Interviewer: The target is proline racemase from Actinomadura.

Target sequence: MTLRGGSSKMTLHREVKYRGDKPDGPTHQIENGVLTLRGCGSDCSVSYTVELPAGVPVSGSTSNGSITLSKVGKVDVSTHSGSVRLDGAAGPVKVRTDNGEVTVTMPAGRYRVSTHTGDGDRRLGIPNDPSAEFRLDVSTSNGDITTRTA

Starting minibinder: LKLKFEVDDDDVDFSKFDIENAEPSFDGNTITFTDKKNGLIWEIIFLPLDEDDDDDDDYYYFYSHKGYLTVTYKGKTYTFKIDKNGKVTLQ

Predicted complex (target, then binder):
């Protein structure tokens, strides 16, 4: 799952890899200003690459797949097995994976940072400011966490 | 606009996929490679999301290359010729 913000043009690129019969049912939809992206079922793997304007709020989950976000708004994302990379968010951040690394790169600023890993290292390059309103909440069960100032 | 995703799918093993022997097909904005020997299908779709955008070239991206499609797979580049009926042939 890849979202690139800051594009003047809104595009969706979808790759589907499957075995057997063609997957049935909708994989994406737009309703009431919400773009929703779905999986493709059994014996099927789907990869989305989306280009949108800067500052779009993003929420969701994957089972098996990395999440890469840049120039987005508020973030609330998770995966079970995969890494999460965030490069620039304009609102509060909540990122979780069960098995994988998390890398968060933010512009210089004041952030209230909360990080947790069950089994892994933390390399924290973003200072925690407990009085800041802009929250960065980053966790993994198994994997390293890296935070950086851009 | 908000983006929401719920991607609960499998991790399909594509290591045996043979693009050189796969049957290609083209349908406007979608190219499909069917490897009947291994039972594997690769489908690639390009869609504009702008409702007010009247740029038809994005919908027919492969046609903007007039008769040729270039695909990179596992570090190799493959060139396909698309005729006026939409038939796709590996070069």
């Amino acid at each position: 799952m890849t979202l690139r913000g800051g594009s003047s043009k809104m595009t969706l690129h979808r790759e589907v890899k499957y075995r057997g019969d063609k997957p049935d049912g909708p994989t994406h939809q737009i309703e009431n200003g919400v773009l929703t992206l779905r999986g493709c079922g059994s014996d099927c793997s789907v990869s989305y690459t989306v280009e949108l304007p800067a500052g779009v709020p993003v929420s969701g989950s994957t089972s098996n797949g990395s999440i890469t976000l840049s120039k987005v708004g508020k973030v609330d994302v998770s995966t079970h097995s995969g890494s999460v990379r965030l490069d620039g968010a304009a609102g509060p951040v909540k990122v979780r994976t069960d098995n994988g690394e998390v890398t968060v790169t933010m512009p210089a600023g004041r952030y209230r940072v909360s990080t947790h890993t069950g089994d892994g290292d933390r390399r924290l390059g973003i200072p925690n400011d407990p009085s800041a309103e802009f929250r960065l909440d980053v966790s993994t069960s198994n994997g390293d966490i890296t935070t950086r100032t851009a | 606009l908000k983006l929401k995703f719920e991607v609960d799918d499998d991790d399909v093993d594509f290591s045996k996929f043979d693009i050189e022997n796969a049957e290609p097909s083209f349908d406007g904005n979608t190219i499909t490679f069917t490897d009947k020997k291994n039972g594997l299908i690769w489908e690639i779709i390009f869609l504009p999301l702008d409702e007010d955008d009247d740029d038809d070239d994005d919908y027919y991206y492969f046609y903007s290359h007039k008769g040729y499609l270039t695909v990179t797979y596992k570090g190799k580049t493959y060139t396909f010729k698309i005729d006026k009926n939409g038939k796709v042939t590996l070069q």

All structures and binding changes here are computed predictions for each variant, not measurements.

What does p.Phe5Asn do to the binder?

Designer: Predicted affinity decreases sharply. Phe5 lies in the binder's first strand, its ring nestled among target residues including Met1, Val58, Ile67 and Val77. With asparagine, no reliable complex emerges. A small polar amide probably cannot fill that greasy pocket.

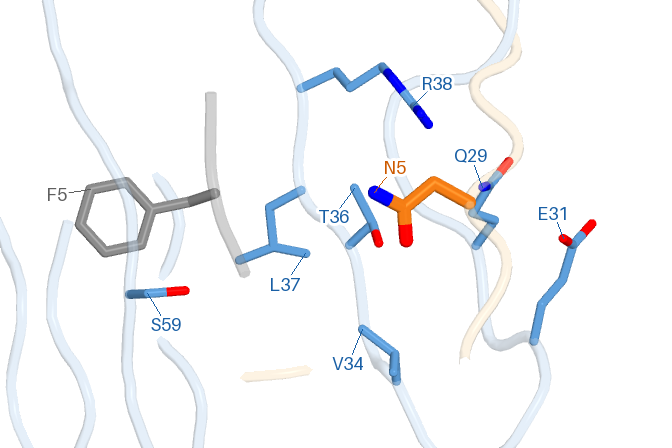
The p.Phe5Asn mutant overlaid on the earlier pose near target Leu37 and Ser59, with the old side chain gray, the new one orange and target residues blue. Only one of the repeated predictions is pictured each time, with dashes for its possible hydrogen bonds; the text counts only contacts that most of the models share.

Interviewer: What about p.Lys2Leu, p.Lys4Thr and p.Glu43Leu together?

Designer: Predicted binding is much weaker, and the binder's placement becomes uncertain. Both lysines pair through their backbones with the target strand around Leu35. Glu43, in the binder's fourth strand, forms a salt bridge with target Lys22 that leucine cannot make. I can't single out one change.

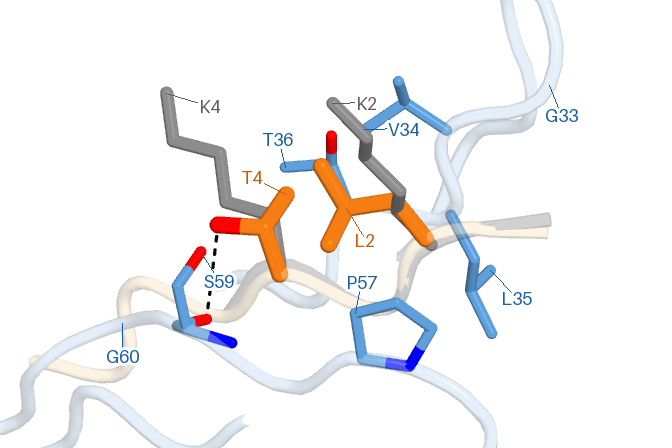
The p.Lys2Leu and p.Lys4Thr changes near target Val34, Leu35 and Pro57.

Interviewer: And p.Leu1Met with p.Phe5Gln and p.Ile41Leu?

Designer: This mutant is expected to reduce affinity greatly, with no dependable docking. Binder Leu1 normally touches target Met10 and Leu52, and Ile41 rests against target Tyr18. Both replacements are conservative, so I suspect the polar glutamine in Phe5's pocket, though it isn't isolated.

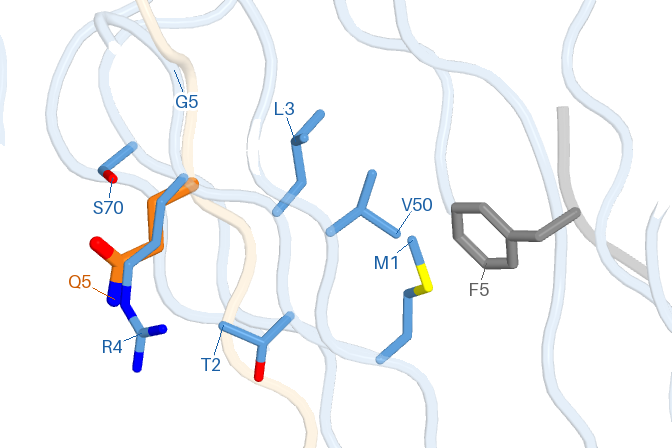
The p.Phe5Gln change overlaid on the earlier pose, near target Met1 and Leu3.

Interviewer: How do p.Lys4Asp, p.Asp9Gly and p.Phe14Ile fare?

Designer: Predicted affinity falls steeply, and the complex is unresolved. In the current lead, loop residue Asp9 hydrogen-bonds to the backbone of target Val46, and Phe14 leans on target Lys17. Glycine removes that hydrogen-bonding side chain, while aspartate is a poor strand former at position 4. Any of these changes could contribute.

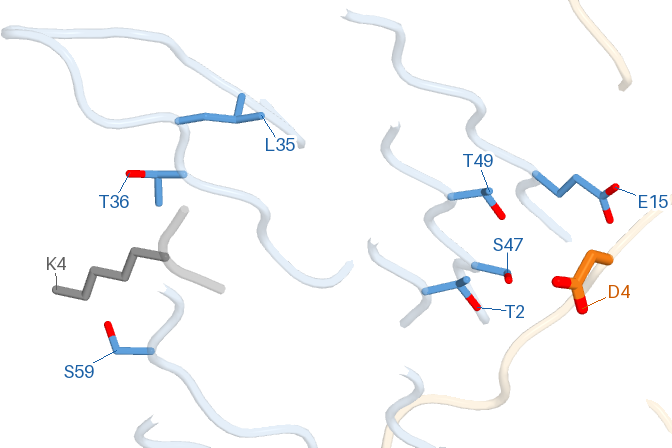
The p.Lys4Asp change overlaid on the earlier pose, near target Leu35 and Thr36.

Interviewer: What happens with p.Lys4Met, p.Trp42Leu and p.Leu49Met?

Designer: Binding is predicted to be far weaker, without a trustworthy pose. Besides Lys4's strand pairing, this involves binder Trp42, which lies against target Lys17, and loop residue Leu49, which covers target Met10, Thr11 and Leu12. Losing the broad indole ring may matter, but the effects are entangled.

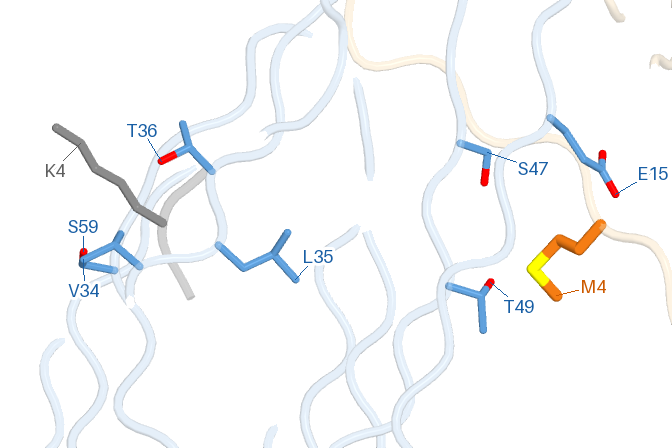
The p.Lys4Met change overlaid on the earlier pose, near target Val34 and Thr36.

Interviewer: Take p.Ile45Glu, p.Leu49Val and p.Asp53Gln.

Designer: Predicted affinity drops a long way, leaving no credible arrangement. Binder Ile45 pairs with and lies against target Arg14, while Asp53 has no stable partner. Glutamate might seem to suit arginine, but it favors strands less than isoleucine does, and valine shortens position 49's reach. Either could be costly.

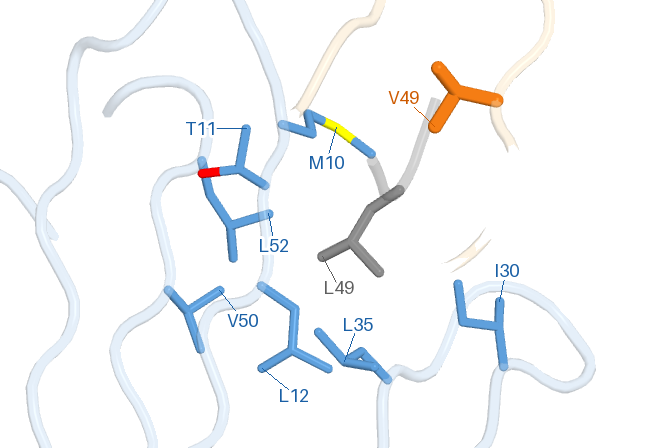
The p.Leu49Val change overlaid on the earlier pose, near target Met10, Thr11 and Leu12.

Interviewer: What does p.Phe46Asp do alone?

Designer: Predicted affinity increases. Phe46, in the fourth strand, rests on target His13, whereas aspartate only grazes His13 and Leu12. Elsewhere, binder Leu1 gains contact with target Gly33, Asp50 stops resting on target Met10, and Asp55 loses its salt bridge to target Lys9. These contacts don't explain the gain, but the ring appears dispensable. This mutant becomes the current lead.

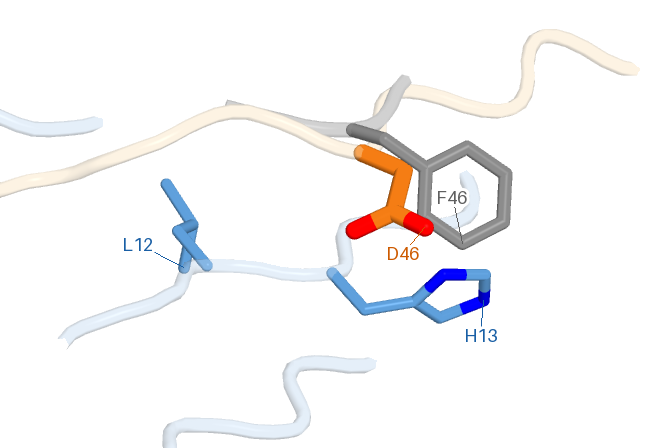
The p.Phe46Asp change beside target Leu12 and His13.

Interviewer: From there, what about p.Asp55Gly?

Designer: Predicted binding is essentially unchanged. In the current lead, this loop position has no lasting contact with the target, and glycine makes none either, so there is presumably little to lose. Asp55 stays.

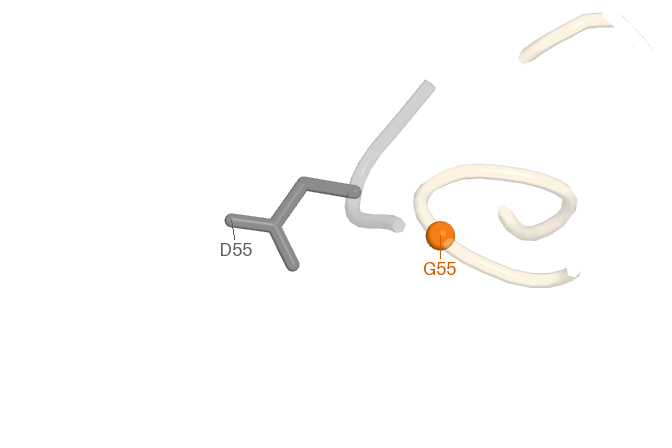
The p.Asp55Gly change, with the old binder overlaid on the new pose and no target residue close enough to draw.

Interviewer: And p.Glu43Gln?

Designer: Predicted affinity holds about level. Glutamine keeps the backbone pairing with target Val16 but gives up the salt bridge to target Lys22. Binder Asp8 gains a backbone hydrogen bond with target Gly41, while Phe5 loses touch with target Leu37. The salt bridge seems nonessential, though the current lead keeps Glu43.

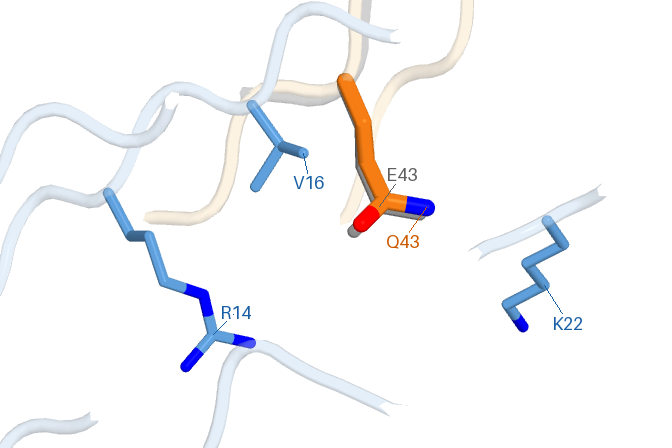
The p.Glu43Gln change near target Arg14, Val16 and Lys22.

Interviewer: How about p.Glu6Leu, p.Asp9Glu and p.Phe14Leu?

Designer: Together they are expected to reduce affinity substantially. Binder Leu6 retains backbone bonds to target Leu37 and Gly39 but loses the salt bridge to target Arg38. Glu9 keeps aspartate's contacts and adds a backbone-mediated bond to target Ser63, and Leu14 still meets target Lys17. Binder Phe5 again leaves target Leu37. So much survives that the contacts hardly account for the size of the drop.

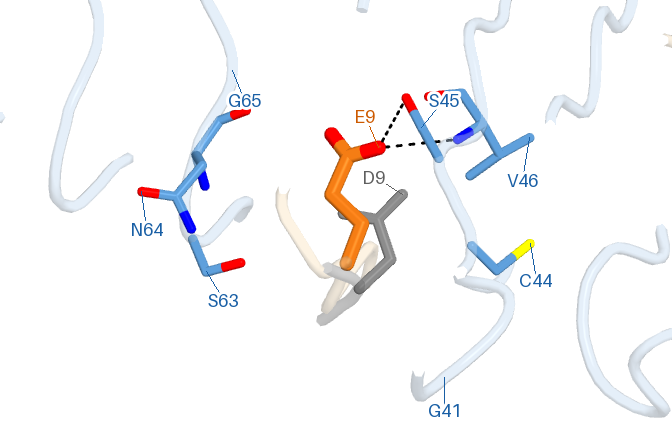
The p.Asp9Glu change near target Ser45, Val46 and Ser63.

Interviewer: What is the effect of p.Asp8Leu?

Designer: Much weaker binding is predicted, and the binder finds no settled position. Asp8, just past the first strand, hydrogen-bonds to target Ser63. Leucine's side chain cannot do that, and it may also suit the loop's shape poorly.

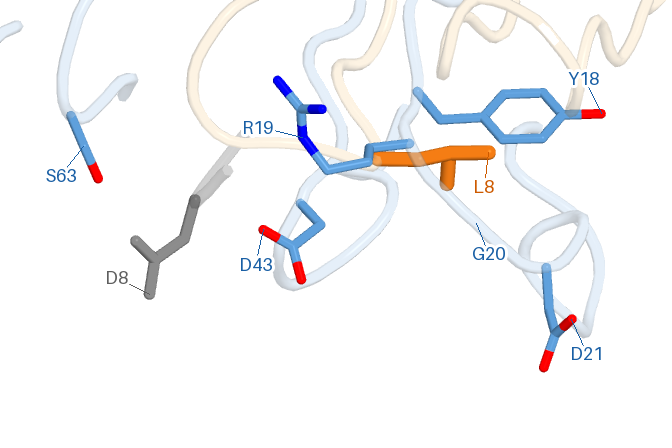
The p.Asp8Leu change overlaid on the earlier pose, near target Asp43 and Ser63.

Interviewer: Suppose position 5 takes a different ring, with p.Phe5His?

Designer: Predicted affinity decreases drastically, with no convincing complex. Histidine is aromatic, but smaller and more polar than the phenylalanine that fits among target Met1, Leu37, Val58 and Ile67. Alongside asparagine and glutamine, it suggests that this pocket needs nonpolar bulk.

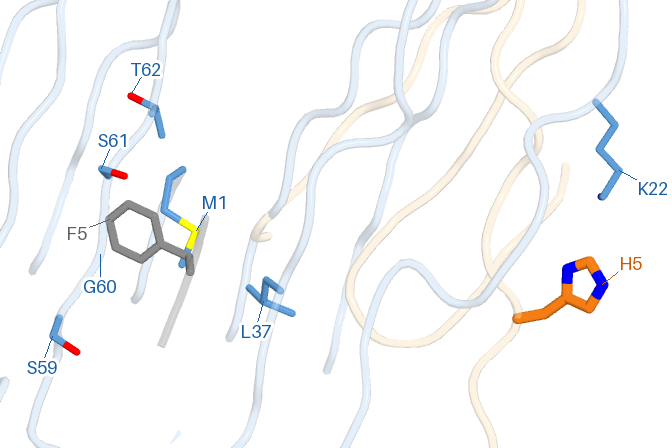
The p.Phe5His change overlaid on the earlier pose, near target Met1, Leu37 and Ser61.

Interviewer: What about p.Lys4Val by itself?

Designer: There is no appreciable change in predicted affinity. Valine preserves the backbone bonds to target Leu35 and Leu37 and adds contact with target Val34, while binder Leu47 loses side-chain contact with target Leu12. Strand pairing appears to matter more here than the positive charge. The current lead retains Lys4.

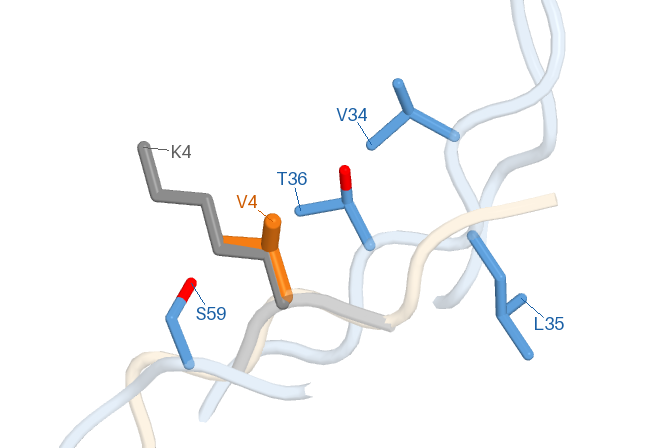
The p.Lys4Val change beside target Val34, Leu35 and Thr36.

Interviewer: And its neighbor, with p.Leu3Tyr?

Designer: Predicted binding is far weaker, and the docking becomes unreliable. The binder's Leu3 tucks among the target's Met1, Leu3, Leu35, Leu37 and Val58. Tyrosine's larger, rigid ring and polar hydroxyl probably don't fit that hydrophobic space.

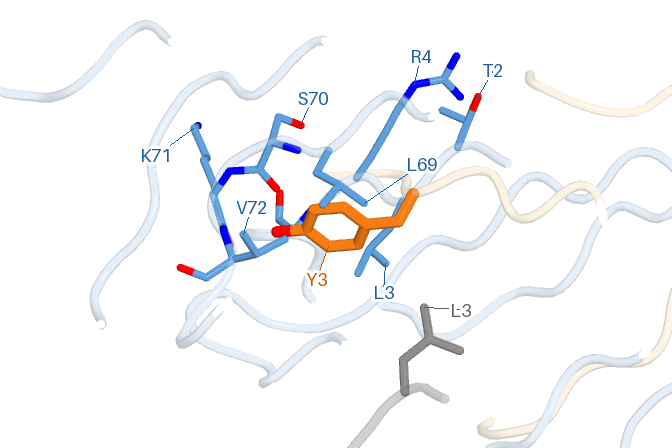
The p.Leu3Tyr change overlaid on the earlier pose, near target Leu3 and Leu69.

Interviewer: What comes of p.Val7Ile, p.Thr32Arg and p.Pro48Glu?

Designer: The combination is expected to enhance affinity. Binder Ile7 keeps valine's contacts with target Tyr48 and Thr62 and also reaches target Gly39. Arg32, in the third strand, brings a like charge near target Lys22, where threonine had no steady contact. Glu48 brushes target Lys9, Met10 and Thr11, where proline only brushed Met10, and binder Asp53 now meets target Ile30. Fuller packing at position 7 or removing proline from a strand might help, but neither is isolated. All three carry forward into the current lead.

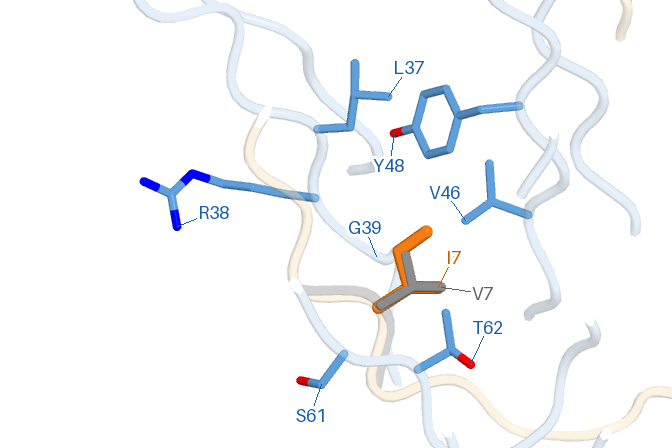
The p.Val7Ile change near target Gly39, Tyr48 and Thr62.

Interviewer: How does p.Leu49Pro compare with that?

Designer: Predicted affinity decreases. Leu49 shares backbone hydrogen bonding with target Met10 and nestles against Met10, Thr11, Leu12 and Leu35, while proline holds none of these. Binder Leu47 also loses its pairing with target Leu12. Proline lacks a backbone NH and probably frays this end of the interface. Gains elsewhere, including a salt bridge from binder Asp46 to target Arg14, don't compensate.

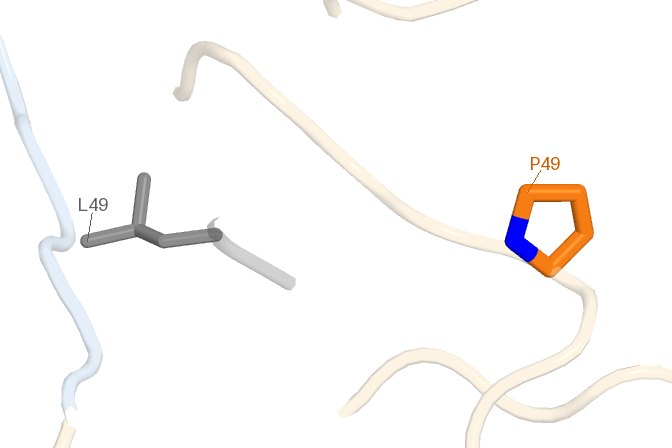
The p.Leu49Pro change, with the old binder overlaid on the new pose and no target residue close enough to draw.

Interviewer: What about p.Ile7Leu?

Designer: Predicted binding stays much the same. Leucine retains the backbone pairing and the contacts with target Tyr48 and Thr62, trading target Gly39 for Arg38 and Val46. Binder Asp8 switches its hydrogen bond from target Ser63 to the backbone of target Gly41. The site seems to accommodate either aliphatic shape, and Ile7 stays.

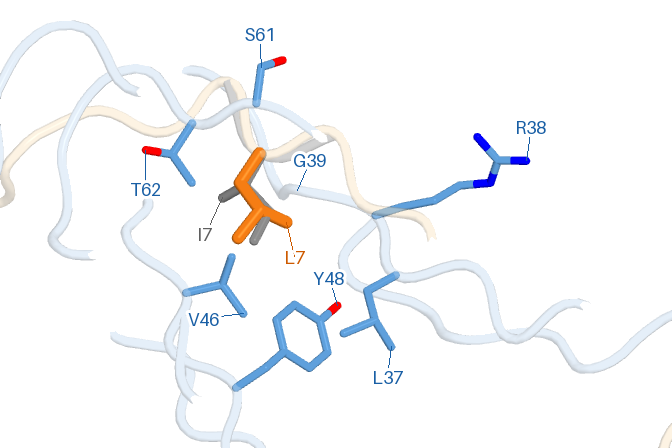
The p.Ile7Leu change near target Val46, Tyr48 and Thr62.

Interviewer: And p.Asp9Ile?

Designer: It is expected to reduce affinity severely, leaving the binding mode undefined. In the current lead, Asp9 hydrogen-bonds to the backbones of target Cys40, Gly41 and Val46. Isoleucine cannot accept those bonds, which likely unmoors the loop. The mutants carrying glycine or glutamate here also lose predicted affinity, though with other changes present.

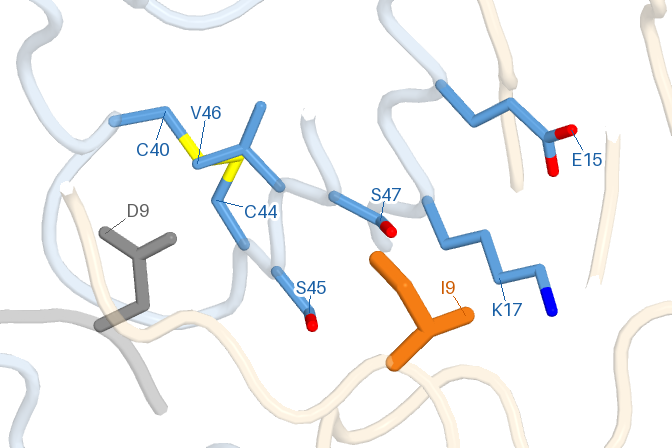
The p.Asp9Ile change overlaid on the earlier pose, near target Cys40, Ser45 and Val46.

Interviewer: Which design comes out best overall?

Designer: The one combining p.Val7Ile, p.Thr32Arg, p.Phe46Asp and p.Pro48Glu. Its predicted binding is much stronger than the starting design's, and its interface is confidently modelled.

Final sequence: LKLKFEIDDDDVDFSKFDIENAEPSFDGNTIRFTDKKNGLIWEIIDLELDEDDDDDDDYYYFYSHKGYLTVTYKGKTYTFKIDKNGKVTLQ

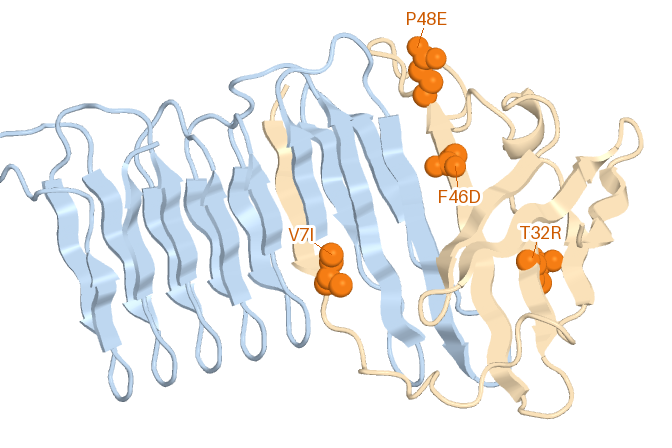
The whole final complex, with the target pale blue, the binder pale orange and side chains that differ from the start as orange spheres.

Interviewer: So what does this target want from a binder?

Designer: The predictions favor a binder that pairs with the target's strands. Binder residues 2 to 7 run between the target segments Gly33 to Gly39 and Pro57 to Ser63, while residues 41 to 49 follow the target from Tyr18 back to Met10.

Along the binder's first strand, they favor leucine at position 3, phenylalanine at 5, and an aliphatic side chain such as isoleucine or leucine at 7. The following loop prefers hydrogen-bonding aspartates at 8 and 9, and leucine suits the hydrophobic patch at 49. There is latitude for valine at position 4, glutamine at 43 and glycine at 55, and aspartate is favored over phenylalanine at 46.

The predictions argue against polar side chains at 5, tyrosine at 3, greasy replacements at 8 or 9, and proline at 49.